# Fitting a helical minibinder to a cyanobacterial nucleotidyltransferase domain

A surface that mixes exposed nonpolar side chains with charges of both signs poses a double problem. A binder has to cover the nonpolar groups, yet every charge it shields from water needs a new partner. The site considered here, on a nucleotidyltransferase domain-containing protein from Cyanophyceae, is such a surface.

Target sequence: MTSNLISDRQLQDLAQQIAEKFQPEKIILFGSYAYGEPDQDSDLDFLVIMNYLGRRIHQVLEIRKEVRGEIPIDIIVRSPDEIVWRYEQFDPLVRMAIDYGKELYARDNSRVA

Starting minibinder, 68 residues: DKIYLKMLELAQERIDAYKSGDIEKAKKLMEEFKELYKKLKSPKLKRELMKKVDDAYDVYEEIIKAQQ

Folding the sequences together gives this model.
């Protein structure tokens, strides 16, 4: 039953794949895998905090291409400024991700690795 | 359950308030939404709420930026 669950190592590897190519400020795991009770139907939820050029959907698609074929994963992209404003406005996604999410990557760590 | 459904209504009403230019109503609706968010305890409903209101926050952001 638990064979569907993703290990911390697999989560870090996925985040590292994204970080190496797109150099985000942060990647945060949120949703059921971060907050407690994933099941077989649960998708991974990654919040990728980065400045993007052009339309946000294009950035999302580029990141999805990098992790395609691994496991079902939802990619949410927000700039640092969007995160600040949404947090103040009680955007539930941003509140849950920042307050209770698991940080998988932060830019300072990528320089050392 | 009732909290979750009310929060969805508030999010939509806030769009309507912004589009009509009623900024004071939009602020009141946001305050109600915030208070209900603090009361919502179900992790499953919080996850559903996140997905359901994501587009609304894009709309709020666009309207507010356009007014500056």
């Amino acid at each position: 039953m638990t064979s569907n669950l993703i290990s911390d190592r697999q989560l870090q590897d996925l985040a590292q794949q994204i970080a190496e190519k797109f150099q985000p400020e942060k990647i945060i795991l949120f949703g059921s895998y971060a907050y407690g009770e994933p099941d077989q139907d649960s998708d991974l939820d990654f919040l990728v905090i980065m400045n993007y050029l052009g339309r946000r959907i294009h950035q999302v698609l580029e990141i999805r291409k990098e992790v395609r074929g691994e496991i079902p994963i939802d990619i949410i992209v927000r700039s640092p400024d969007e995160i600040v404003w949404r947090y103040e406005q009680f955007d539930p996604l941003v509140r849950m991700a920042i307050d209770y999410g698991k940080e998988l990557y932060a830019r300072d760590n990528s320089r050392v690795a | 359950d009732k909290i979750y459904l009310k929060m969805l209504e508030l999010a939509q009403e806030r769009i309507d308030a912004y589009k009509s230019g009623d900024i004071e109503k939009a602020k009141k609706l946001m305050e109600e939404f915030k208070e209900l968010y603090k009361k919502l305890k179900s992790p499953k409903l919080k996850r559903e709420l996140m997905k359901k209101v994501d587009d609304a926050y894009d709309v709020y952001e666009e309207i507010i930026k356009a007014q500056q």

All structures and effects on binding described here are computed, and none has been measured in an experiment.

At the start, the binder meets the target with its second and third helices. Binder residues Phe33, Tyr37, Leu49, Met50, Val53 and Tyr57 surround the target's Pro92. Along the third helix, Asp54, Asp58 and Glu61 form salt bridges with target arginines, and Ile64 rests against the target's Trp85. Each variant is made from the best design so far and compared with it.

## The nonpolar patch and its borders

Valine in place of Lys46 leaves the design about level by the score. The lysine, early in the third helix, lies against the target's Met96, whereas the shorter valine makes no lasting contact. That contact therefore seems to contribute little, and the swap is not kept.

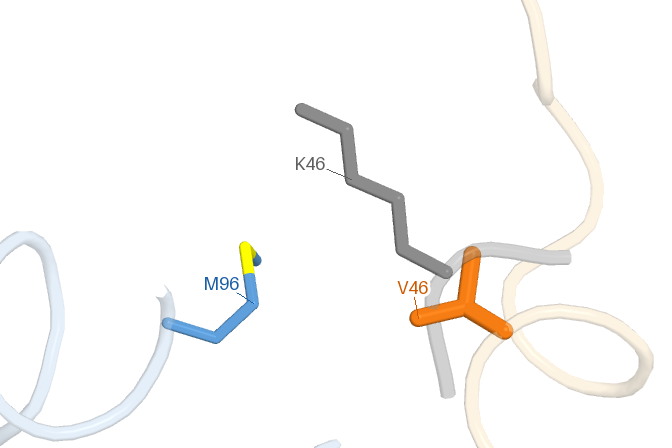
Valine in place of Lys46 near the target's Met96, with the old side chain in gray, the new one in orange and the target in blue. The close-ups each come from a single predicted structure, whose polar contacts are dashed; the text counts only contacts that most of the models share.

Histidine in place of Arg14, serine in place of Asp54 and leucine in place of Ile64 give a poorer predicted binder. Beforehand, Arg14 grazes the target's Gln89, Asp54 pairs with its Arg78 and Arg86, and Ile64 meets its Trp85. The variant cannot be placed reliably on the target. Serine may be too short to engage the arginines, but its effect is not separable from the others.

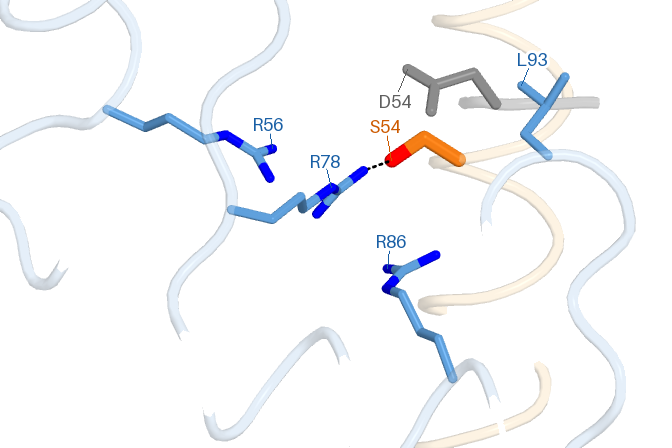
Serine in place of Asp54, with the target's Arg56, Arg78, Arg86 and Leu93.

With phenylalanine in place of Tyr57, predicted binding is essentially unchanged. The ring still covers the target from Gln89 to Pro92, but without the hydroxyl it loses hydrogen bonds to the backbone of Gln89 and Phe90. Elsewhere, binder Arg14 and Lys38 gain contacts with those two target residues, while binder Tyr37 leaves target Met96. The ring appears to matter more than the hydroxyl, unless these gains mask the loss. Tyrosine stays.

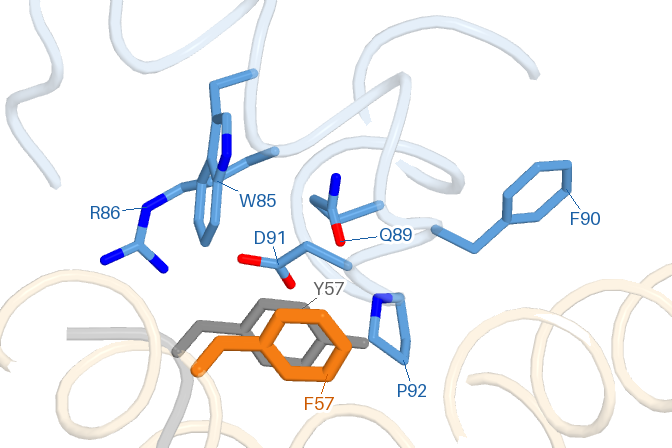
Phenylalanine in place of Tyr57, beside the target's Gln89, Phe90, Asp91 and Pro92.

A variant with serine in place of Arg47 and glutamine in place of Met50 is inferior by the score. Arg47 only skims the target's Gly31 and Ser32, but Met50 sits among its Phe30, Pro92, Leu93 and Met96. No dependable binding arrangement emerges for the variant. A polar amide in that nonpolar cluster is the likelier cause, although neither swap is tested alone.

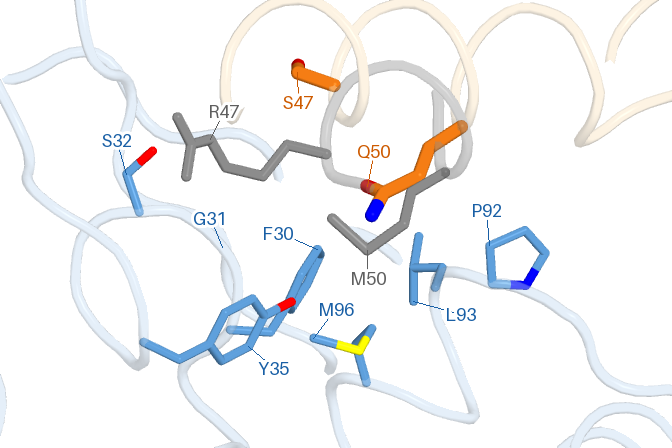
Glutamine in place of Met50 and serine in place of Arg47, with the target's Phe30, Gly31, Ser32, Pro92, Leu93 and Met96.

## Around the target's Trp85 and Glu82

Arginine in place of Ile64 makes a better predicted binder and is carried forward. Both side chains lie against the target's Trp85, but arginine can offer the aromatic ring a positive charge and is better suited to partial exposure to water. Either property might explain the gain. Binder Arg14 also acquires a hydrogen bond to target Gln89, while binder Tyr37 loses target Met96 and binder Asp54 loses its salt bridge to target Arg86.

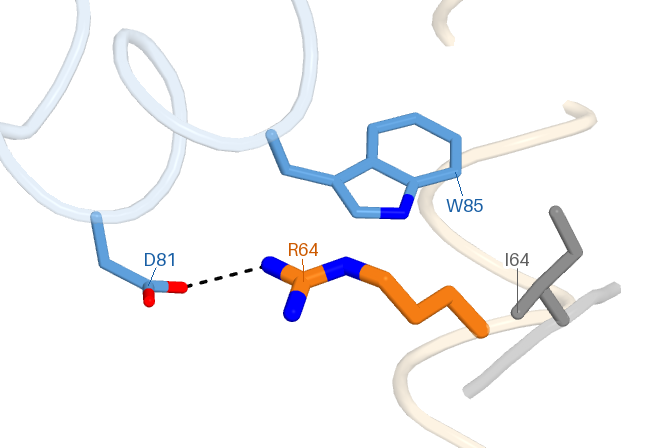
Arginine in place of Ile64, near the target's Asp81 and Trp85.

Combining phenylalanine in place of Met30, asparagine in place of Asp54 and histidine in place of Glu61 proves inferior by the score. Where methionine only brushes target Gln89, the new phenylalanine reaches the target's Phe90, Pro92, Arg95 and Met96. Asn54 turns the salt bridge with target Arg78 into a hydrogen bond, and His61 removes a negative charge from beside target Glu82. However, the binder shifts, and its Lys34 and Tyr37 both leave target Phe90. The new contacts apparently fail to repay those displaced.

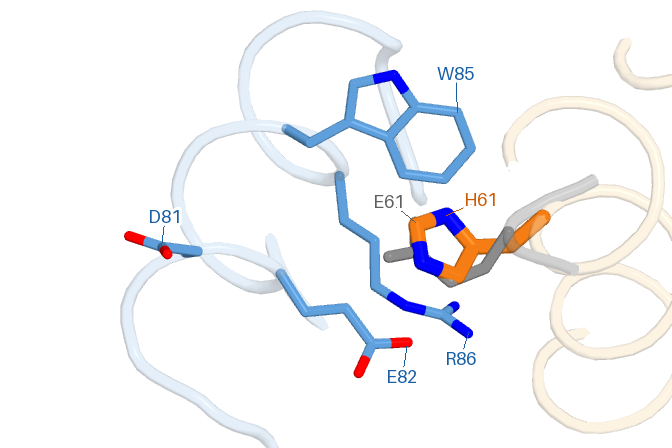
Histidine in place of Glu61, with the target's Asp81, Glu82, Trp85 and Arg86.

Histidine in place of Lys34 together with methionine in place of Glu61 yields a far poorer predicted binder. Lys34 ordinarily leans on the target's Phe90, and Glu61 on its Trp85. The variant has no trustworthy placement, so contacts cannot show which swap is responsible. Any relief of repulsion from target Glu82 is evidently outweighed.

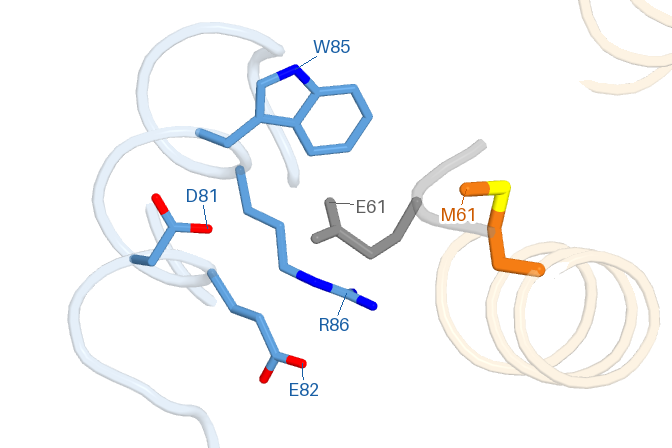
Methionine in place of Glu61, overlaid on the earlier design's pose, with the target's Glu82, Trp85 and Arg86.

## From the target's Tyr35 to its Phe90 loop

Arginine in place of Pro43, methionine in place of Lys46 and isoleucine in place of Val59 are together superior by the score, and all three are kept. Unlike the proline, Arg43 reaches the target's Tyr35 and Met96. Met46 preserves the contact with target Met96 using an uncharged side chain, position 59 stays out of the interface, and binder Met50 loses target Phe30. Better coverage around Met96 is a plausible reason, but no single swap can be credited.

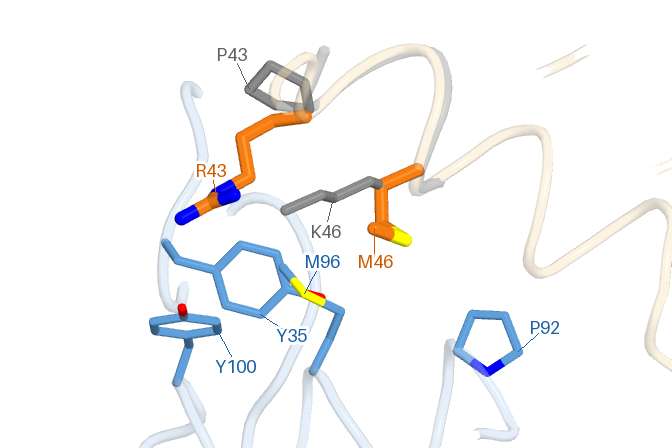
Methionine in place of Lys46 and arginine in place of Pro43, with the target's Tyr35, Pro92, Met96 and Tyr100.

The design becomes a much poorer predicted binder with proline in place of Met50 and histidine in place of Tyr57. Both positions lose their hold on the region around target Pro92. The binder moves, its Tyr60 takes over the target's Gln89 to Asp91 stretch, and its Glu61 leaves target Trp85 and Arg86. Proline lacks the backbone hydrogen that a helix needs, so it may distort the third helix as well as remove a central side chain.

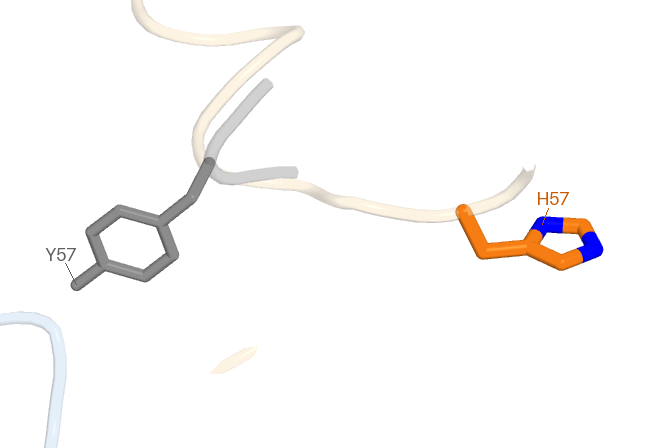
Histidine in place of Tyr57, with the old binder overlaid on the new pose and no target residue near enough to draw.

Glutamate in place of Met30, arginine in place of Lys34 and phenylalanine in place of Glu61 leave the design far inferior by the score. In the parent, Met30 lightly meets target Gln89, Lys34 contacts target Phe90, and Glu61 lies against target Glu82 and Trp85 while pairing with Arg86. The variant's position is too uncertain to interpret. This is again a large loss with positions 34 and 61 changed together.

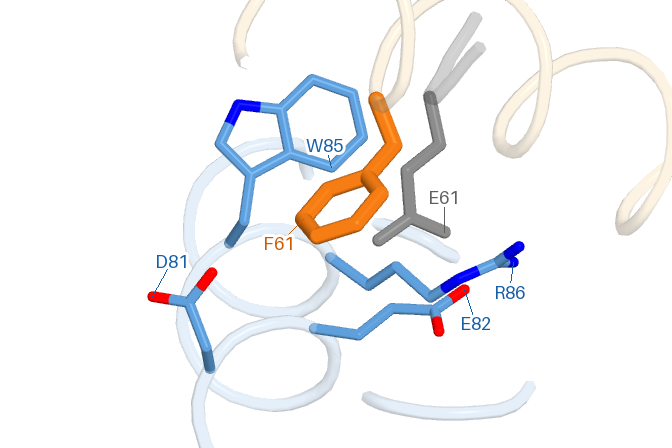
Phenylalanine in place of Glu61, with the target's Asp81, Glu82, Trp85 and Arg86.

## The target's strands and charged clusters

With tyrosine in place of Lys51 and glutamine in place of Asp54, the variant is a better predicted binder and becomes the best design so far. Lys51 has no stable partner, whereas Tyr51 lies against the target's Phe30, Asp74, Ile76 and Leu93 and hydrogen bonds to its Asp45. Gln54 exchanges a salt bridge to target Arg78 for hydrogen bonds to the target's Arg78, Arg86 and Asp91, and also touches its Leu93.

An amide both donates and accepts hydrogen bonds, which may suit a spot flanked by opposite charges. In addition, binder Arg47 gains salt bridges to target Asp43 and Asp74, and binder Met50 recovers target Phe30. The two swaps share the credit.

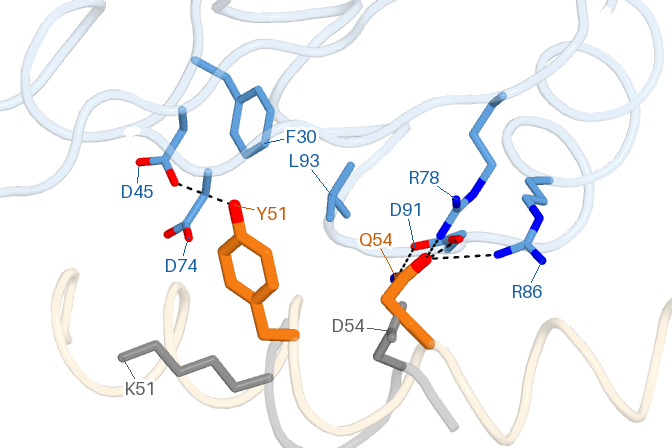
Glutamine in place of Asp54 and tyrosine in place of Lys51, with the target's Phe30, Asp45, Asp74, Arg78, Arg86, Asp91 and Leu93.

Tyrosine in place of Glu61 is neither clearly superior nor inferior by the score, and glutamate remains. The ring rests on the target's Glu82 and Trp85, removing both the repulsion from Glu82 and the salt bridge to target Arg86. These effects may roughly cancel. Binder Asp58 likewise gains one attraction and one repulsion, with target Arg78 and Glu82 respectively.

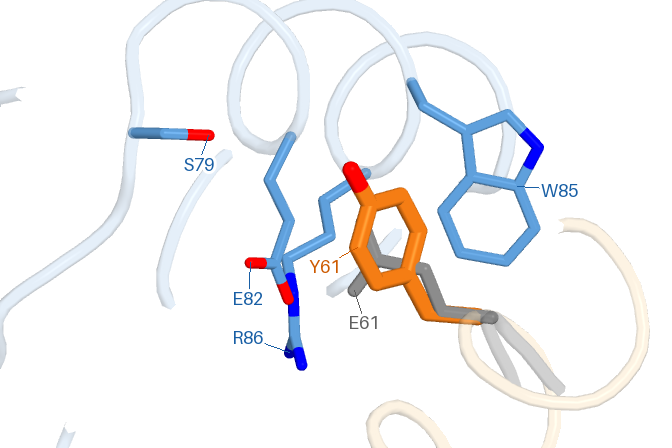
Tyrosine in place of Glu61, with the target's Ser79, Glu82, Trp85 and Arg86.

Lysine in place of Tyr37 plus tyrosine in place of Asp58 produces a far poorer predicted binder. Tyr37 spans the target's Phe90, Pro92, Arg95 and Met96, and Asp58 pairs with its Arg56 and Arg86. No reliable complex is obtained once both are replaced. Putting a positive charge near target Arg95 could be costly, as could depriving the other arginines of their partner.

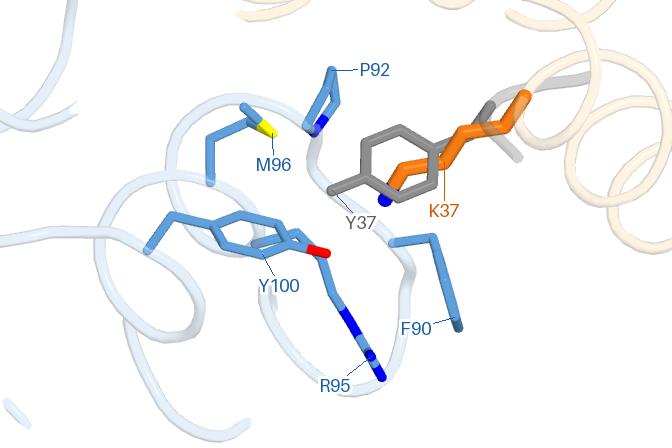
Lysine in place of Tyr37, overlaid on the earlier design's pose, with the target's Phe90, Pro92, Arg95 and Met96.

A variant carrying leucine in place of Gln54 and isoleucine in place of Glu61 is greatly inferior by the score. Leu54 loses the glutamine's hydrogen bonds and only grazes target Arg78 and Leu93. Ile61 contacts target Trp85 and Arg86 without a salt bridge. Since tyrosine at position 61 gives up that bridge at no clear cost, suspicion falls mainly on position 54, though isoleucine may carry its own penalty.

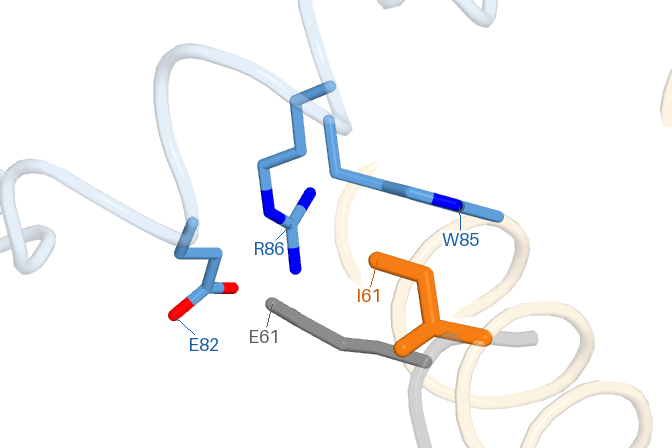
Isoleucine in place of Glu61, with the target's Glu82, Trp85 and Arg86.

Tryptophan in place of Arg47 and proline in place of Asp58 make a much poorer predicted binder. Arg47 by now pairs with the target's Asp43, Asp45 and Asp74, and Asp58 with its Arg56 and Arg86. The variant cannot be positioned with confidence. Neither replacement can form salt bridges, and the proline probably disturbs the helix too.

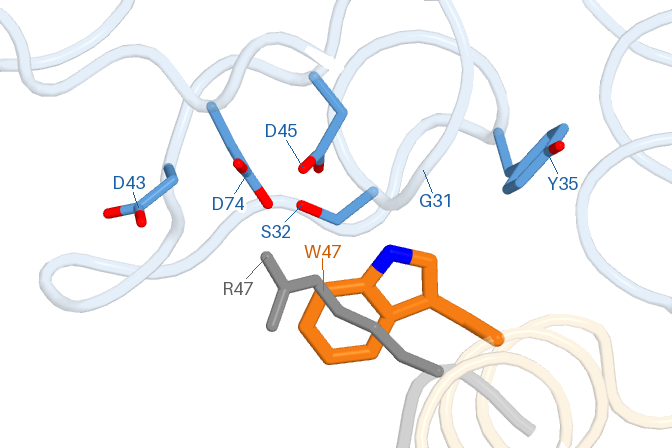
Tryptophan in place of Arg47, with the target's Tyr35, Asp43, Asp45 and Asp74.

## The target's Pro92 and the surrounding rim

With valine in place of Lys34 and tyrosine in place of Val53, the design is far inferior by the score. Position 34 still meets target Phe90, and position 53 still meets target Pro92. Binder Leu49 loses Pro92, while binder Asp58 gains a salt bridge to target Arg78. These modest changes do not explain so large a loss, although tyrosine may crowd a space that fits valine.

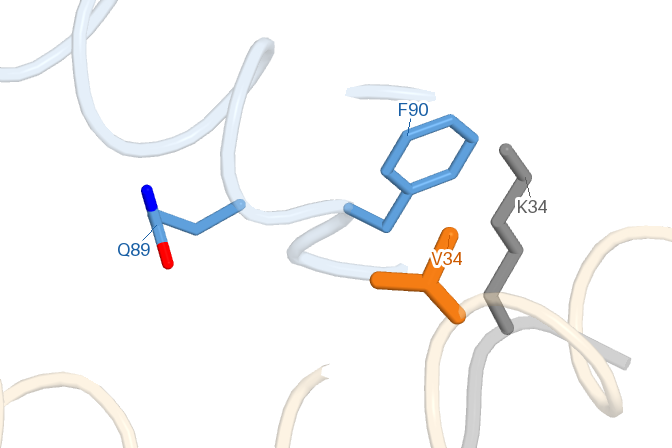
Valine in place of Lys34, beside the target's Gln89 and Phe90.

Histidine in place of Met30 with tryptophan in place of Met50 gives a far poorer predicted binder. His30 keeps the contact with target Gln89 and adds a hydrogen bond to its backbone. Trp50 retains the methionine's partners and extends to the target's Gly31 and Tyr35. The contacts alone do not account for the result, but the rigid ring may fit less well than a flexible chain.

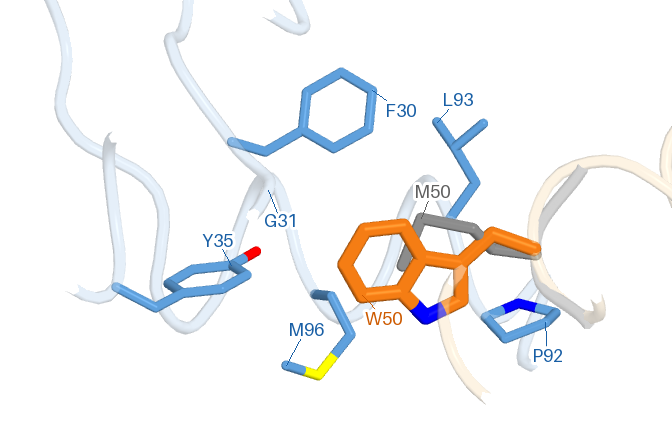
Tryptophan in place of Met50, with the target's Phe30, Gly31, Tyr35, Pro92, Leu93 and Met96.

Isoleucine in place of Arg43 and alanine in place of Asp58 are jointly inferior by the score. Arg43 at this stage only skims the target from Tyr35 to Glu37, and isoleucine settles against Tyr35. Ala58 loses the salt bridges to target Arg56 and Arg86 and scarcely reaches the latter, which seems the more probable source of the decline.

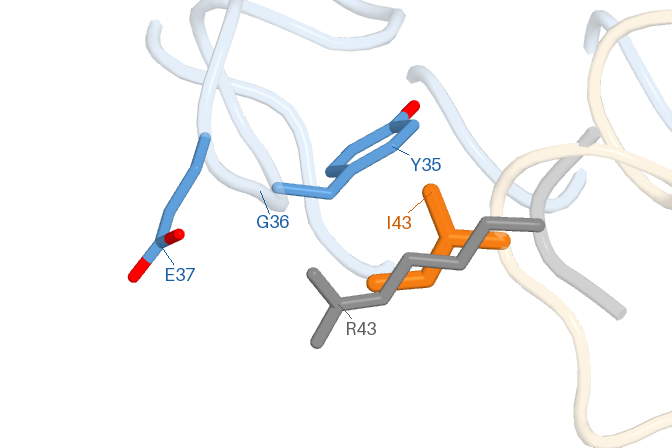
Isoleucine in place of Arg43, near the target's Tyr35, Gly36 and Glu37.

Tryptophan in place of Met50, glutamate in place of Asp58 and phenylalanine in place of Arg64 result in a poorer predicted binder. Glu58 maintains the salt bridges to target Arg56 and Arg86, and Phe64 stays on target Trp85. Trp50 again reaches target Gly31 and Tyr35, while binder Leu49 leaves target Pro92. Excess bulk at position 50 fits this result as well, but losing Arg64 could also contribute.

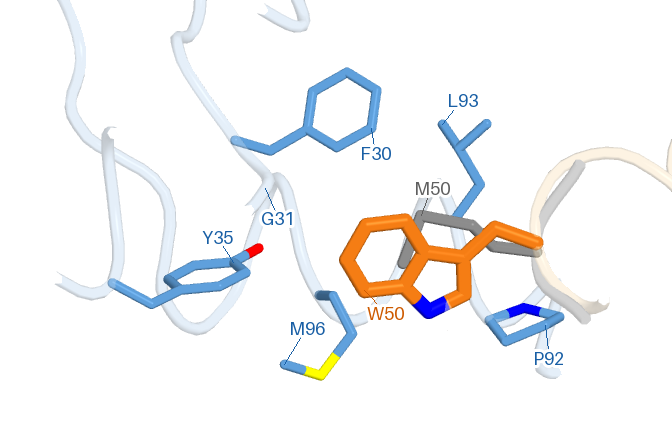
Tryptophan in place of Met50, among the target's Phe30, Tyr35, Pro92, Leu93 and Met96.

## The interface as a whole

The overall best design is the variant that introduces Tyr51 and Gln54, which also inherits Arg43, Met46, Ile59 and Arg64. It is a far better predicted binder than the starting design, and its interface is modelled with confidence.

Final sequence: DKIYLKMLELAQERIDAYKSGDIEKAKKLMEEFKELYKKLKSRKLMRELMYKVQDAYDIYEEIRKAQQ

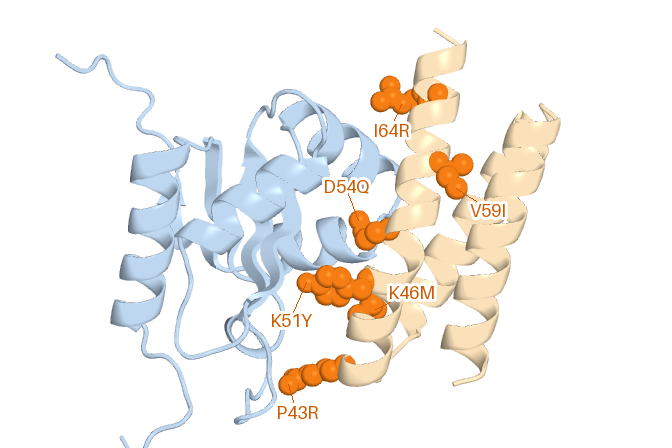
The final complex, with the target in pale blue, the binder in pale orange and side chains that differ from the start as orange spheres.

The predictions favor a closely fitted nonpolar center around the target's Pro92, Leu93 and Met96. The binder supplies it with flexible Met50, small Val53 and aromatic rings at positions 37 and 57, supported by Phe33, Met46 and Leu49. At position 57, phenylalanine serves about as well as tyrosine.

Around that center, they favor side chains matched to the target's charges: Arg47 facing its aspartates, an acid at position 58 facing its Arg56 and Arg86, and Gln54 linking its arginines and Asp91. Binder Tyr51 extends the interface onto the target's strands, and arginine is preferred to isoleucine at position 64, beside target Trp85. Position 61 accepts glutamate or tyrosine.

The predictions disfavor variants with proline in the middle of the third helix, glutamine or tryptophan at position 50, a large ring at 53, leucine at 54, no acid at 58, or a replacement for Lys34 or Tyr37. Each of these cautions comes from combined swaps and remains an inference. Added contacts alone do not ensure better predicted binding, and they appear most useful when they leave the central fit intact.